Mutations in a nanobody designed against a crustacean hexosyltransferase

The target was a hexosyltransferase from Crustacea, possibly a single domain of it: MEVRVLCWVMTQPKNHESKARHIKATWGRRCNILLFMSSVNDSSLPAIALPVGEGREHLWEKTREAFRYIYQRHFQDADWFFKADDDT

The starting nanobody, numbered sequentially along its chain like the target, was: QVQLVESGGGSVQPGGSLRLSCVVSGYIDSVHYIGWFRQVPGKGLEWVSGIETRDGTTYYADSVKGRFTISQDNAKNTVYLQMNSLKPEDTAMYYCAALGEIEGYYALRKYWGKGTQVTVSS

Co-folded model of the target and the binder:
């Protein structure tokens, strides 16, 4: 039985083409499932639009919505769940 | 490590009630999320309800809203699922599951209980 890893990366629309793309091309390749948590969808990453605004003042709400998304949609898809920021 | 043990399953008539318990042990302070999933033999696993252990926020699948209530008793390290107005389609093996921290808050691992059977039939 192989250990499946889901990685979820906090990002924002202005960072999709720079920081998020870099992660996808590098260490993100080690993830069995790689999701980017953003405020707009981008199927090429993929980036998931969470129902929260961008900015530091929304960081806790965004993190909570990301946990909810993963728990409800992806709990069965992986054995380990790794959280990262897009500047890792 | 985190261990989960379910209890409270059984057989009941339609319209009846049961309360499931999930006792949590081990590194319980590392647990962020606990919830219930159910499975009918030969079918996929269905998420039922969940609770964020730190602030108590609760969530429900549409199929159980208004009938099921999830709660926690931190003094007993136990999460409950109160199931009211039970229907035959609620018949399933019910599993308690958790997400807990490994290596700080950057990595989480899931944990499963062994399940408790709920049967709703005439």
């Amino acid at each position: 039985m192989e250990v499946r890893v889901l990685c979820w990366v906090m990002t924002q629309p202005k960072n999709h083409e720079s920081k998020a793309r870099h992660i996808k091309a590098t260490w993100g390749r080690r993830c069995n499932i790689l999701l980017f948590m953003s405020s707009v969808n981008d199927s090429s990453l993929p980036a998931i639009a969470l129902p929260v605004g961008e900015g530091r003042e929304h960081l806790w709400e965004k993190t909570r919505e990301a946990f909810r998304y993963i728990y409800q949609r992806h709990f069965q898809d992986a054995d380990w769940f790794f959280k990262a920021d897009d500047d890792t | 490590q985190v261990q989960l043990v379910e209890s409270g399953g059984g057989s009941v008539q339609p319209g009846g009630s049961l309360r499931l318990s999930c006792v949590v042990s081990g590194y319980i302070d590392s647990v962020h999320y606990i919830g219930w999933f159910r499975q009918v033999p030969g079918k996929g696993l269905e998420w039922v309800s969940g609770i964020e252990t730190r602030d108590g926020t609760t969530y429900y699948a549409d199929s159980v809203k208004g009938r099921f209530t999830i709660s926690q008793d931190n003094a007993k390290n136990t999460v409950y699922l109160q199931m009211n107005s039970l229907k035959p389609e609620d018949t399933a093996m019910y599993y308690c599951a958790a997400l807990g921290e490994i290596e700080g808050y950057y990595a989480l691992r899931k944990y499963w209980g062994k399940g408790t059977q709920v049967t709703v039939s005439s």

Nothing was tested in the laboratory, and all structures and effects on binding are a model's predictions.

Trial 1 introduced H32I in the binder's CDR1, where the histidine only grazed the target's helical F67. Following H32I, the binder was predicted to bind more tightly than the starting design. The isoleucine packed against F67, and the binder's L108 gained a contact with the target's W8. A nonpolar side chain probably suited the phenyl ring better than a polar imidazole did. This variant became the reference, the design on which further mutations were made and against which they were judged.

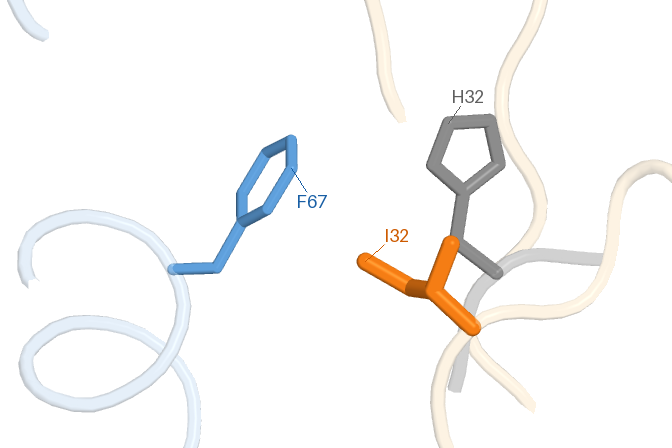
H32I beside the target's F67, with the old side chain in gray, the new one in orange and target residues in blue. Each close-up shows one of several predicted models, with close polar atoms joined by dashes; some don't hold up in repeat predictions, and the text doesn't count them.

Trial 2 made L108K in CDR3. The leucine lay against the target's W8, F67 and F81 and shared a backbone hydrogen bond with F81. The predicted affinity trailed that of the reference. Lysine kept the bond and the packing on F81 but lost W8 and F67. Burying a charge among aromatic rings is costly, which probably made lysine a poor fit. The leucine stayed.

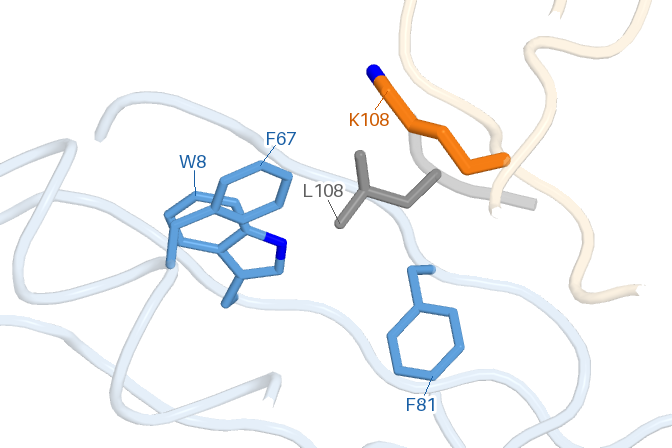
L108K with the target's W8, F67 and F81.

Trial 3 combined E52I in CDR2 with R109S in CDR3. E52 formed a salt bridge with the target's R68 and both packed against and hydrogen-bonded to its Y71, while R109 rested on the target's W80. Modelled binding held at about the level of the reference. I52 exchanged the polar interactions for packing against the target's W60, R64 and F67, and S109 hardly reached W80. The new nonpolar contacts may have offset the losses, although the two effects could not be separated. Neither mutation was kept.

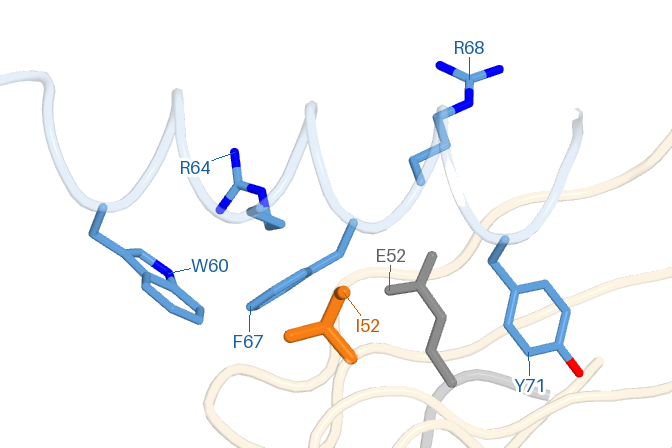
E52I among the target's W60, R64, F67, R68 and Y71.

Trial 4 tested K110V in CDR3. The lysine hydrogen-bonded to the backbone of the target's F75 and A78, packed against F75 and D79, and made a backbone hydrogen bond with D79. It also lay near the like charge of the target's R4. Given K110V, the model expected greatly diminished binding, and it could not place the binder with confidence. Valine has neither the reach nor the amino group to bond with those backbone carbonyls, a loss that plausibly outweighed any relief from repulsion. The lysine was retained.

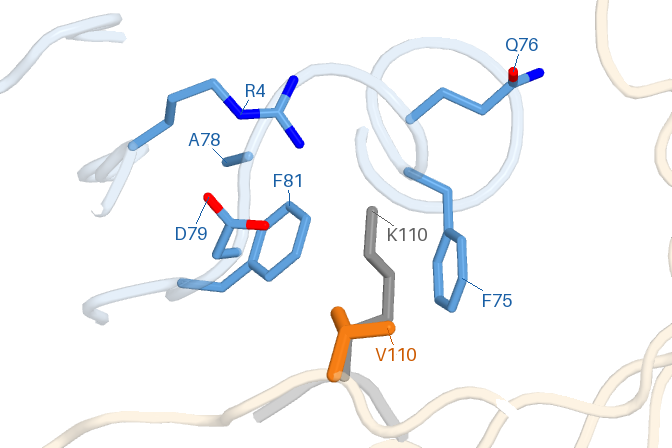
K110V with the target's R4, F75, Q76, A78, D79 and F81.

Trial 5 paired Y105S with Y106P in CDR3. Y105 had no consistent contact with the target, and Y106 made a backbone hydrogen bond with the target's strand residue K83. The pair was predicted to be roughly neutral for binding. S105 likewise found no steady partner. Proline, which has no amide hydrogen, lost the bond and packed against the target's F82 instead, perhaps in compensation. The reference was unchanged.

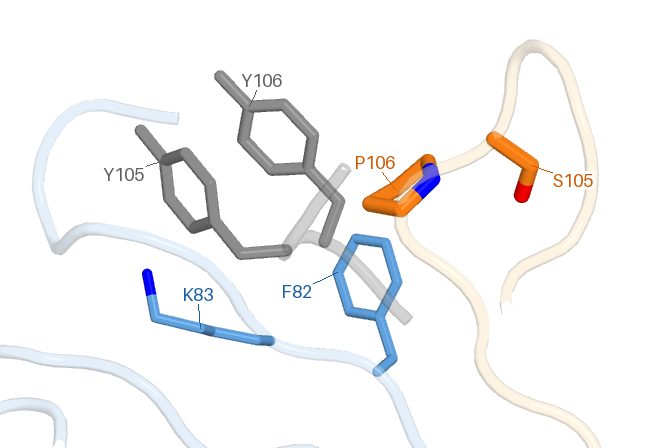
Y105S/Y106P near the target's F82 and K83.

Trial 6 joined T57Y in CDR2 to Y106H in CDR3. The threonine only brushed the target's R68, and Y106 held its backbone bond to the target's K83. In the prediction, this variant outperformed the reference by a wide margin. Y57 packed against the target's R64, and H106 preserved the bond to K83. The binder's framework W47 gained contacts with the target's R68 and Y71, although its I32 came away from the target's F67. A tyrosine ring offers a broad face to an arginine, which is one plausible source of the gain, but neither mutation was tested alone. Both entered the reference.

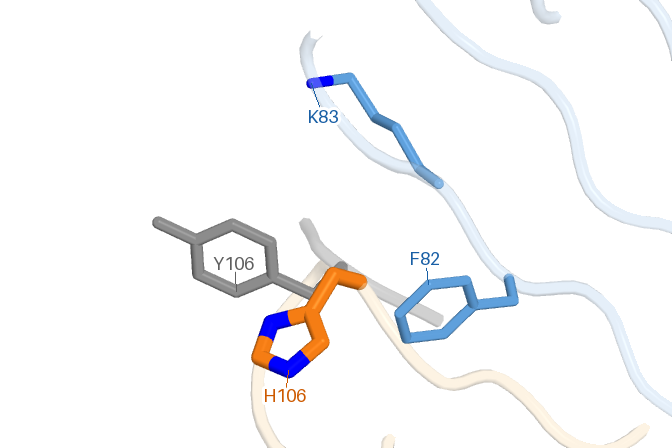
Y106H beside the target's F82 and K83.

Trial 7 made G100A/H106F in CDR3. The glycine had no lasting target contact, and the histidine was bonded through its backbone to the target's K83. Following these mutations, the binder was expected to bind about as tightly as the reference. A100 remained out of steady contact, and F106 kept the bond. Tyrosine, histidine and phenylalanine had now all supported this backbone interaction, suggesting that the kind of ring mattered little. Neither mutation was carried forward.

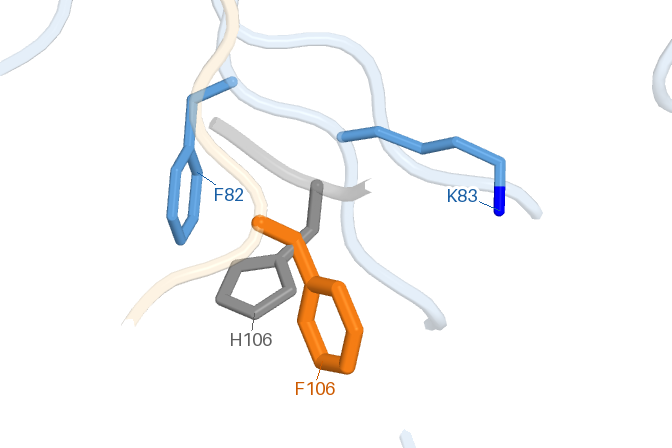
H106F beside the target's F82 and K83.

Trial 8 combined E52I and Y59E in CDR2. In this reference, E52 formed a salt bridge with the target's R64, and Y59 lay across the target's helical R64, R68 and Y71. The computed affinity fell far short of that of the reference. I52 packed against the target's W60 and R64, while E59 formed a salt bridge with R68 and a hydrogen bond with the target's Q72. Elsewhere, the binder's W47 and Y60 lost their hold on R68, and its K110 lost the backbone bond to the target's D79. The new ion pair apparently could not make up for the lost ring, the lost R64 salt bridge and the shifted pose. The pair was discarded.

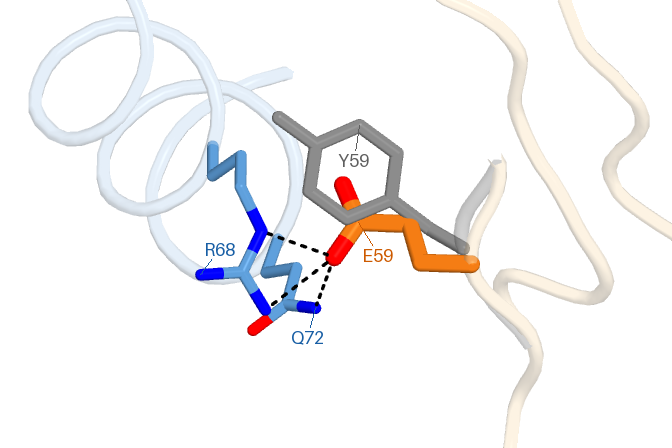
Y59E with the target's R68 and Q72, the old binder overlaid on the new pose.

Trial 9 made Y59F alone, removing only the hydroxyl from the ring that lay on the target's R64, R68 and Y71. Predicted binding worsened sharply. F59 packed only against R68, and the binder's W47, Y60 and K110 lost the same contacts as in trial 8. The hydroxyl may have helped to maintain this particular pose, but it had no hydrogen bond to the target, so the contacts did not fully explain so large an effect. The tyrosine stayed.

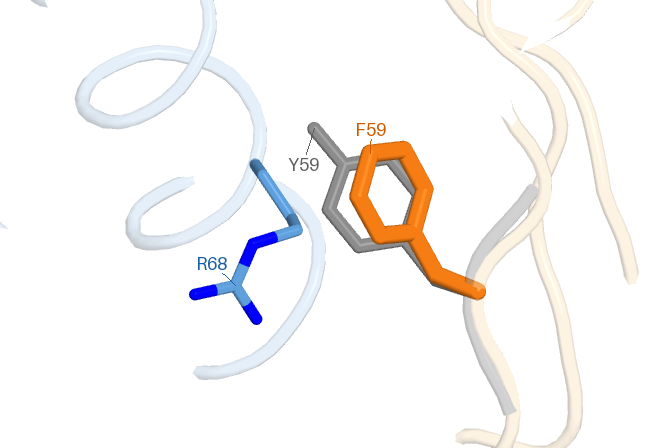
Y59F with the target's R68, the old binder overlaid on the new pose.

Trial 10 introduced Y105Q/L108P in CDR3. Both old residues packed against the target's F67, and L108 also made its backbone bond to the target's F81. Given this pair, the model expected severely diminished binding. Q105 lay against the target's W80, while P108 only skimmed D79, W80 and F81. The F81 bond vanished, as did the backbone bonds from the binder's H106 and K110 to the target's K83 and D79. Proline probably disrupted the pairing of CDR3 with the target's strand, though a contribution from Y105Q could not be excluded. Neither was kept.

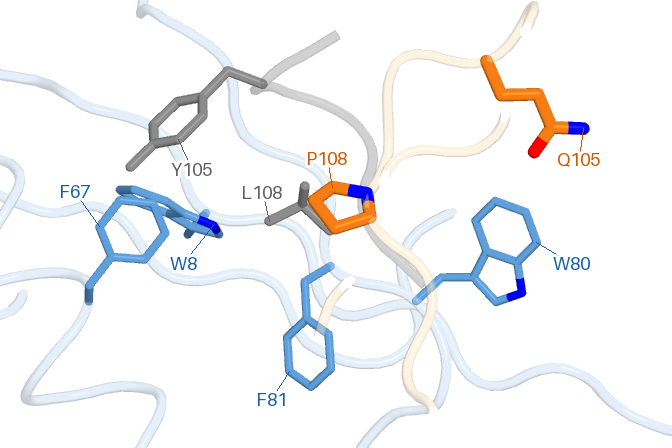
Y105Q/L108P with the target's W8, F67, W80 and F81.

Trial 11 tested R109W, replacing the CDR3 arginine that rested on the target's W80. The mutation was predicted to be a large loss for binding, and no reliable pose emerged. Since serine had been tolerated here alongside E52I, the bulk of the indole was a likelier cause than the missing charge, but there was no trustworthy structure to confirm this. The arginine remained.

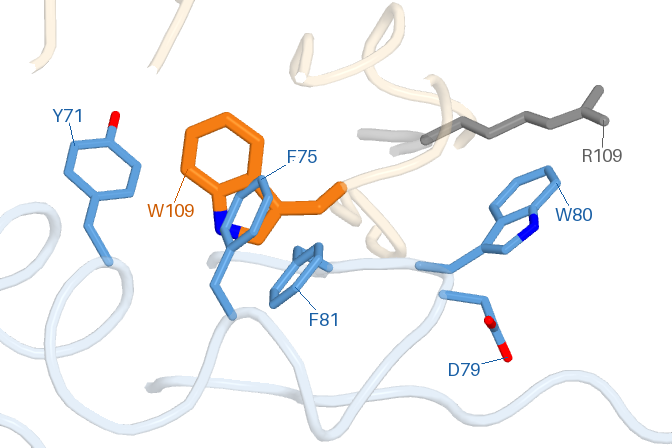
R109W overlaid on the earlier design's pose, with the target's Y71, F75, D79, W80 and F81.

Trial 12 combined Y33K in CDR1 with R109K in CDR3. Y33 packed against the target's Y71, and R109 against its W80. The variant was predicted to underperform the reference by a long way, and the model again settled on no dependable pose. R109K conserved the charge, whereas Y33K brought a new one to an aromatic surface. That made Y33K the more likely cause, although it was not isolated. Both were dropped.

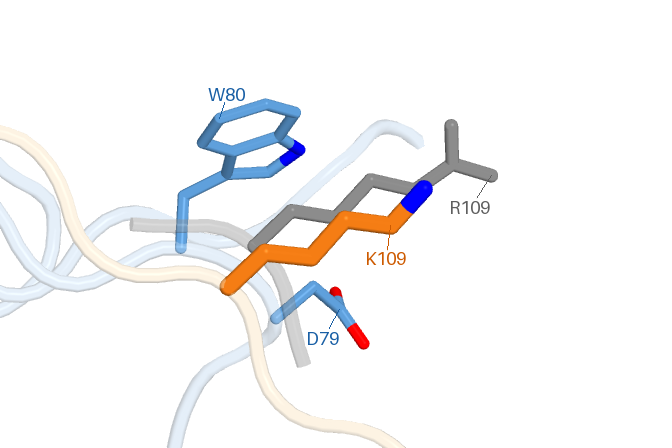
R109K with the target's D79 and W80.

Trial 13 made Y105H in CDR3, where the tyrosine packed against the target's F67. Following Y105H, the binder was predicted to bind about as tightly as the reference. The histidine made no steady target contact, so the tyrosine's packing had probably contributed little. The reference stood.

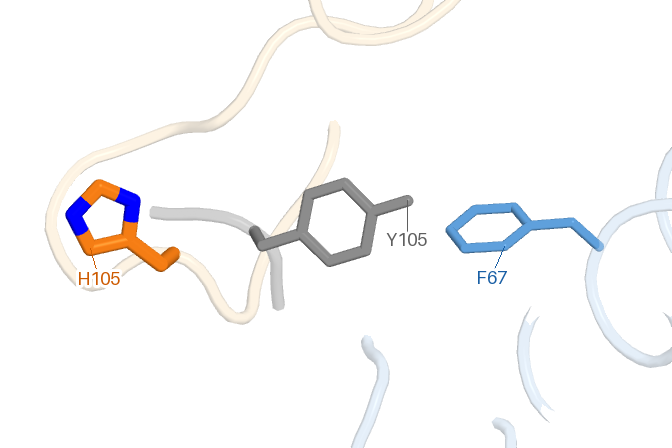
Y105H near the target's F67.

Trial 14 paired Y33V in CDR1 with L108F in CDR3. Y33 lay on the target's Y71, while L108 packed against the target's F67 and bonded to the backbone of its F81. The predicted affinity exceeded that of the reference. V33 touched both F67 and Y71, and F108 packed against the target's W8, F67 and F81 while keeping the backbone bond. The binder's I32 returned to F67 and its G35 gained a backbone hydrogen bond to Y71, although its E52 and Y59 lost their salt bridge and packing, respectively, with the target's R64. Together, the mutations probably fitted the aromatic cluster more closely, and both joined the reference.

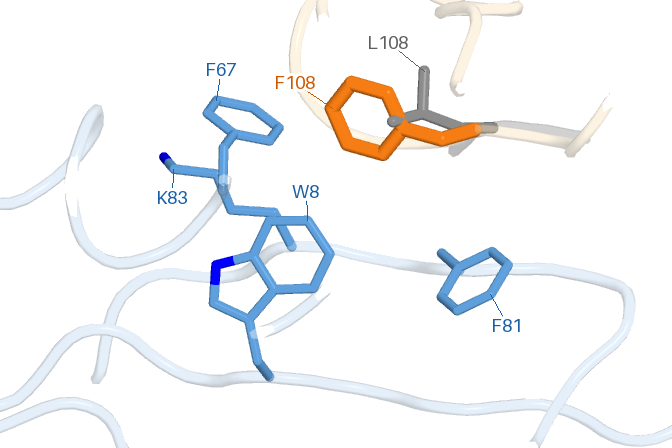
L108F among the target's W8, F67, F81 and K83.

Trial 15 made R54Y/Y59F in CDR2. R54 packed against the target's W60, and Y59 now packed only against its R68. Computed binding held roughly steady. Y54 lay on the target's R64, F59 touched R68 and Y71, and the binder's E52 gained a salt bridge with R68. The contrast with trial 9 suggested that the cost of Y59F depended on its surroundings: either R54Y compensated, or the hydroxyl mattered less in this reference. The pair was not adopted.

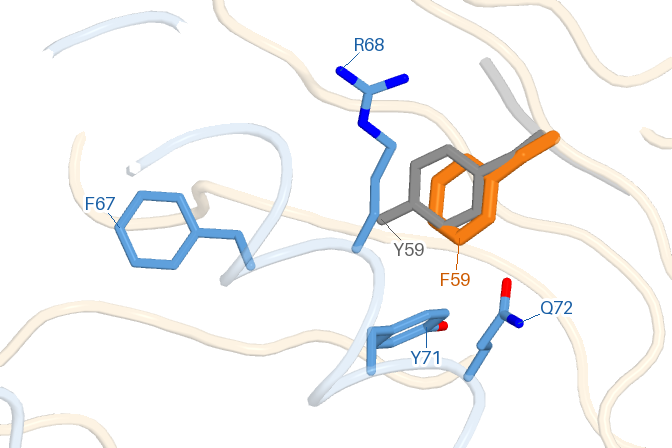
Y59F with the target's F67, R68, Y71 and Q72.

Trial 16 combined I32F in CDR1 with Y105H in CDR3. I32 packed against the target's F67, and Y105 made only glancing contact with its W60 and K83. Given these mutations, the model expected diminished binding. F32 still packed against F67 and H105 grazed K83, but the binder's V33 lost F67, and its E52 and Y57 lost hydrogen bonds to the target's R68 and E65. Y105H had been neutral in an earlier reference, so crowding by the larger F32 was a reasonable but unproven explanation. Neither was kept.

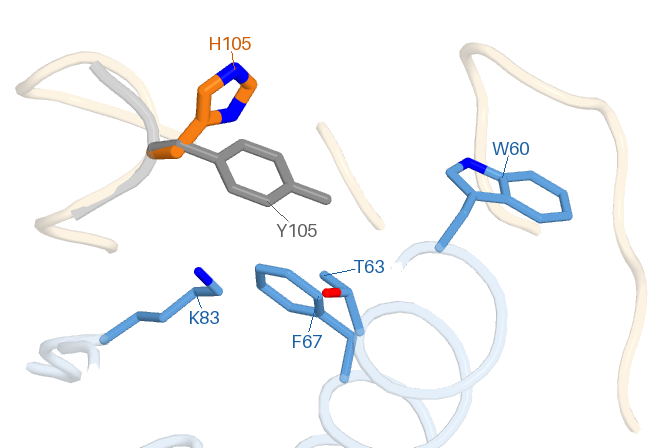
Y105H with the target's W60, T63, F67 and K83.

The best design was therefore that of trial 14, carrying H32I/Y33V/T57Y/Y106H/L108F. It was predicted to bind far better than the starting nanobody, with moderate confidence in the modelled interface. Its sequence was: QVQLVESGGGSVQPGGSLRLSCVVSGYIDSVIVIGWFRQVPGKGLEWVSGIETRDGYTYYADSVKGRFTISQDNAKNTVYLQMNSLKPEDTAMYYCAALGEIEGYHAFRKYWGKGTQVTVSS

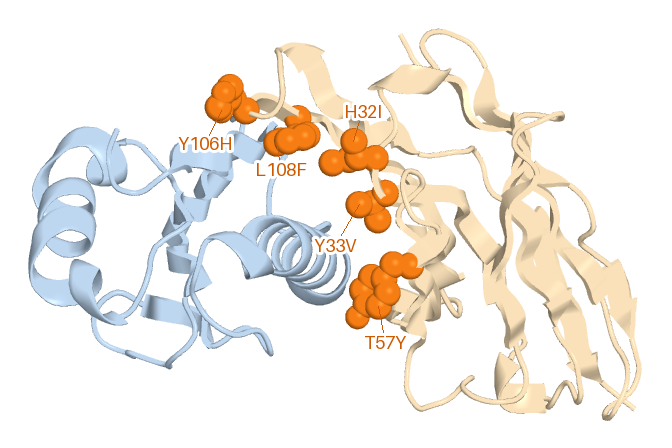
The final complex, with the target in pale blue, the binder in pale orange and side chains that differ from the start as orange spheres.

Overall, the predictions favored nonpolar coverage of the target's W8, F67, Y71, F75 and F81. Isoleucine suited binder position 32, and valine at 33 worked together with phenylalanine at 108, while F37, W47, L99 and W112 completed the packing. Against the target's helical R64, E65 and R68, the favored binder had tyrosines at 57 and 59, with the acidic E52 and D55 nearby. Along the target's strand and adjoining loop, it needed a backbone at 108 able to bond with F81 and a lysine at 110 to reach the backbone of F75 and A78, with R109 resting on W80. Binder positions 100, 105 and 106 appeared more tolerant. The predictions weighed against lysine at 108, tryptophan at 109 and valine at 110, and against losing the tyrosine at 59 in some settings. With less certainty, because each came in a pair, they also disfavored proline at 108, lysine at 33 and phenylalanine at 32.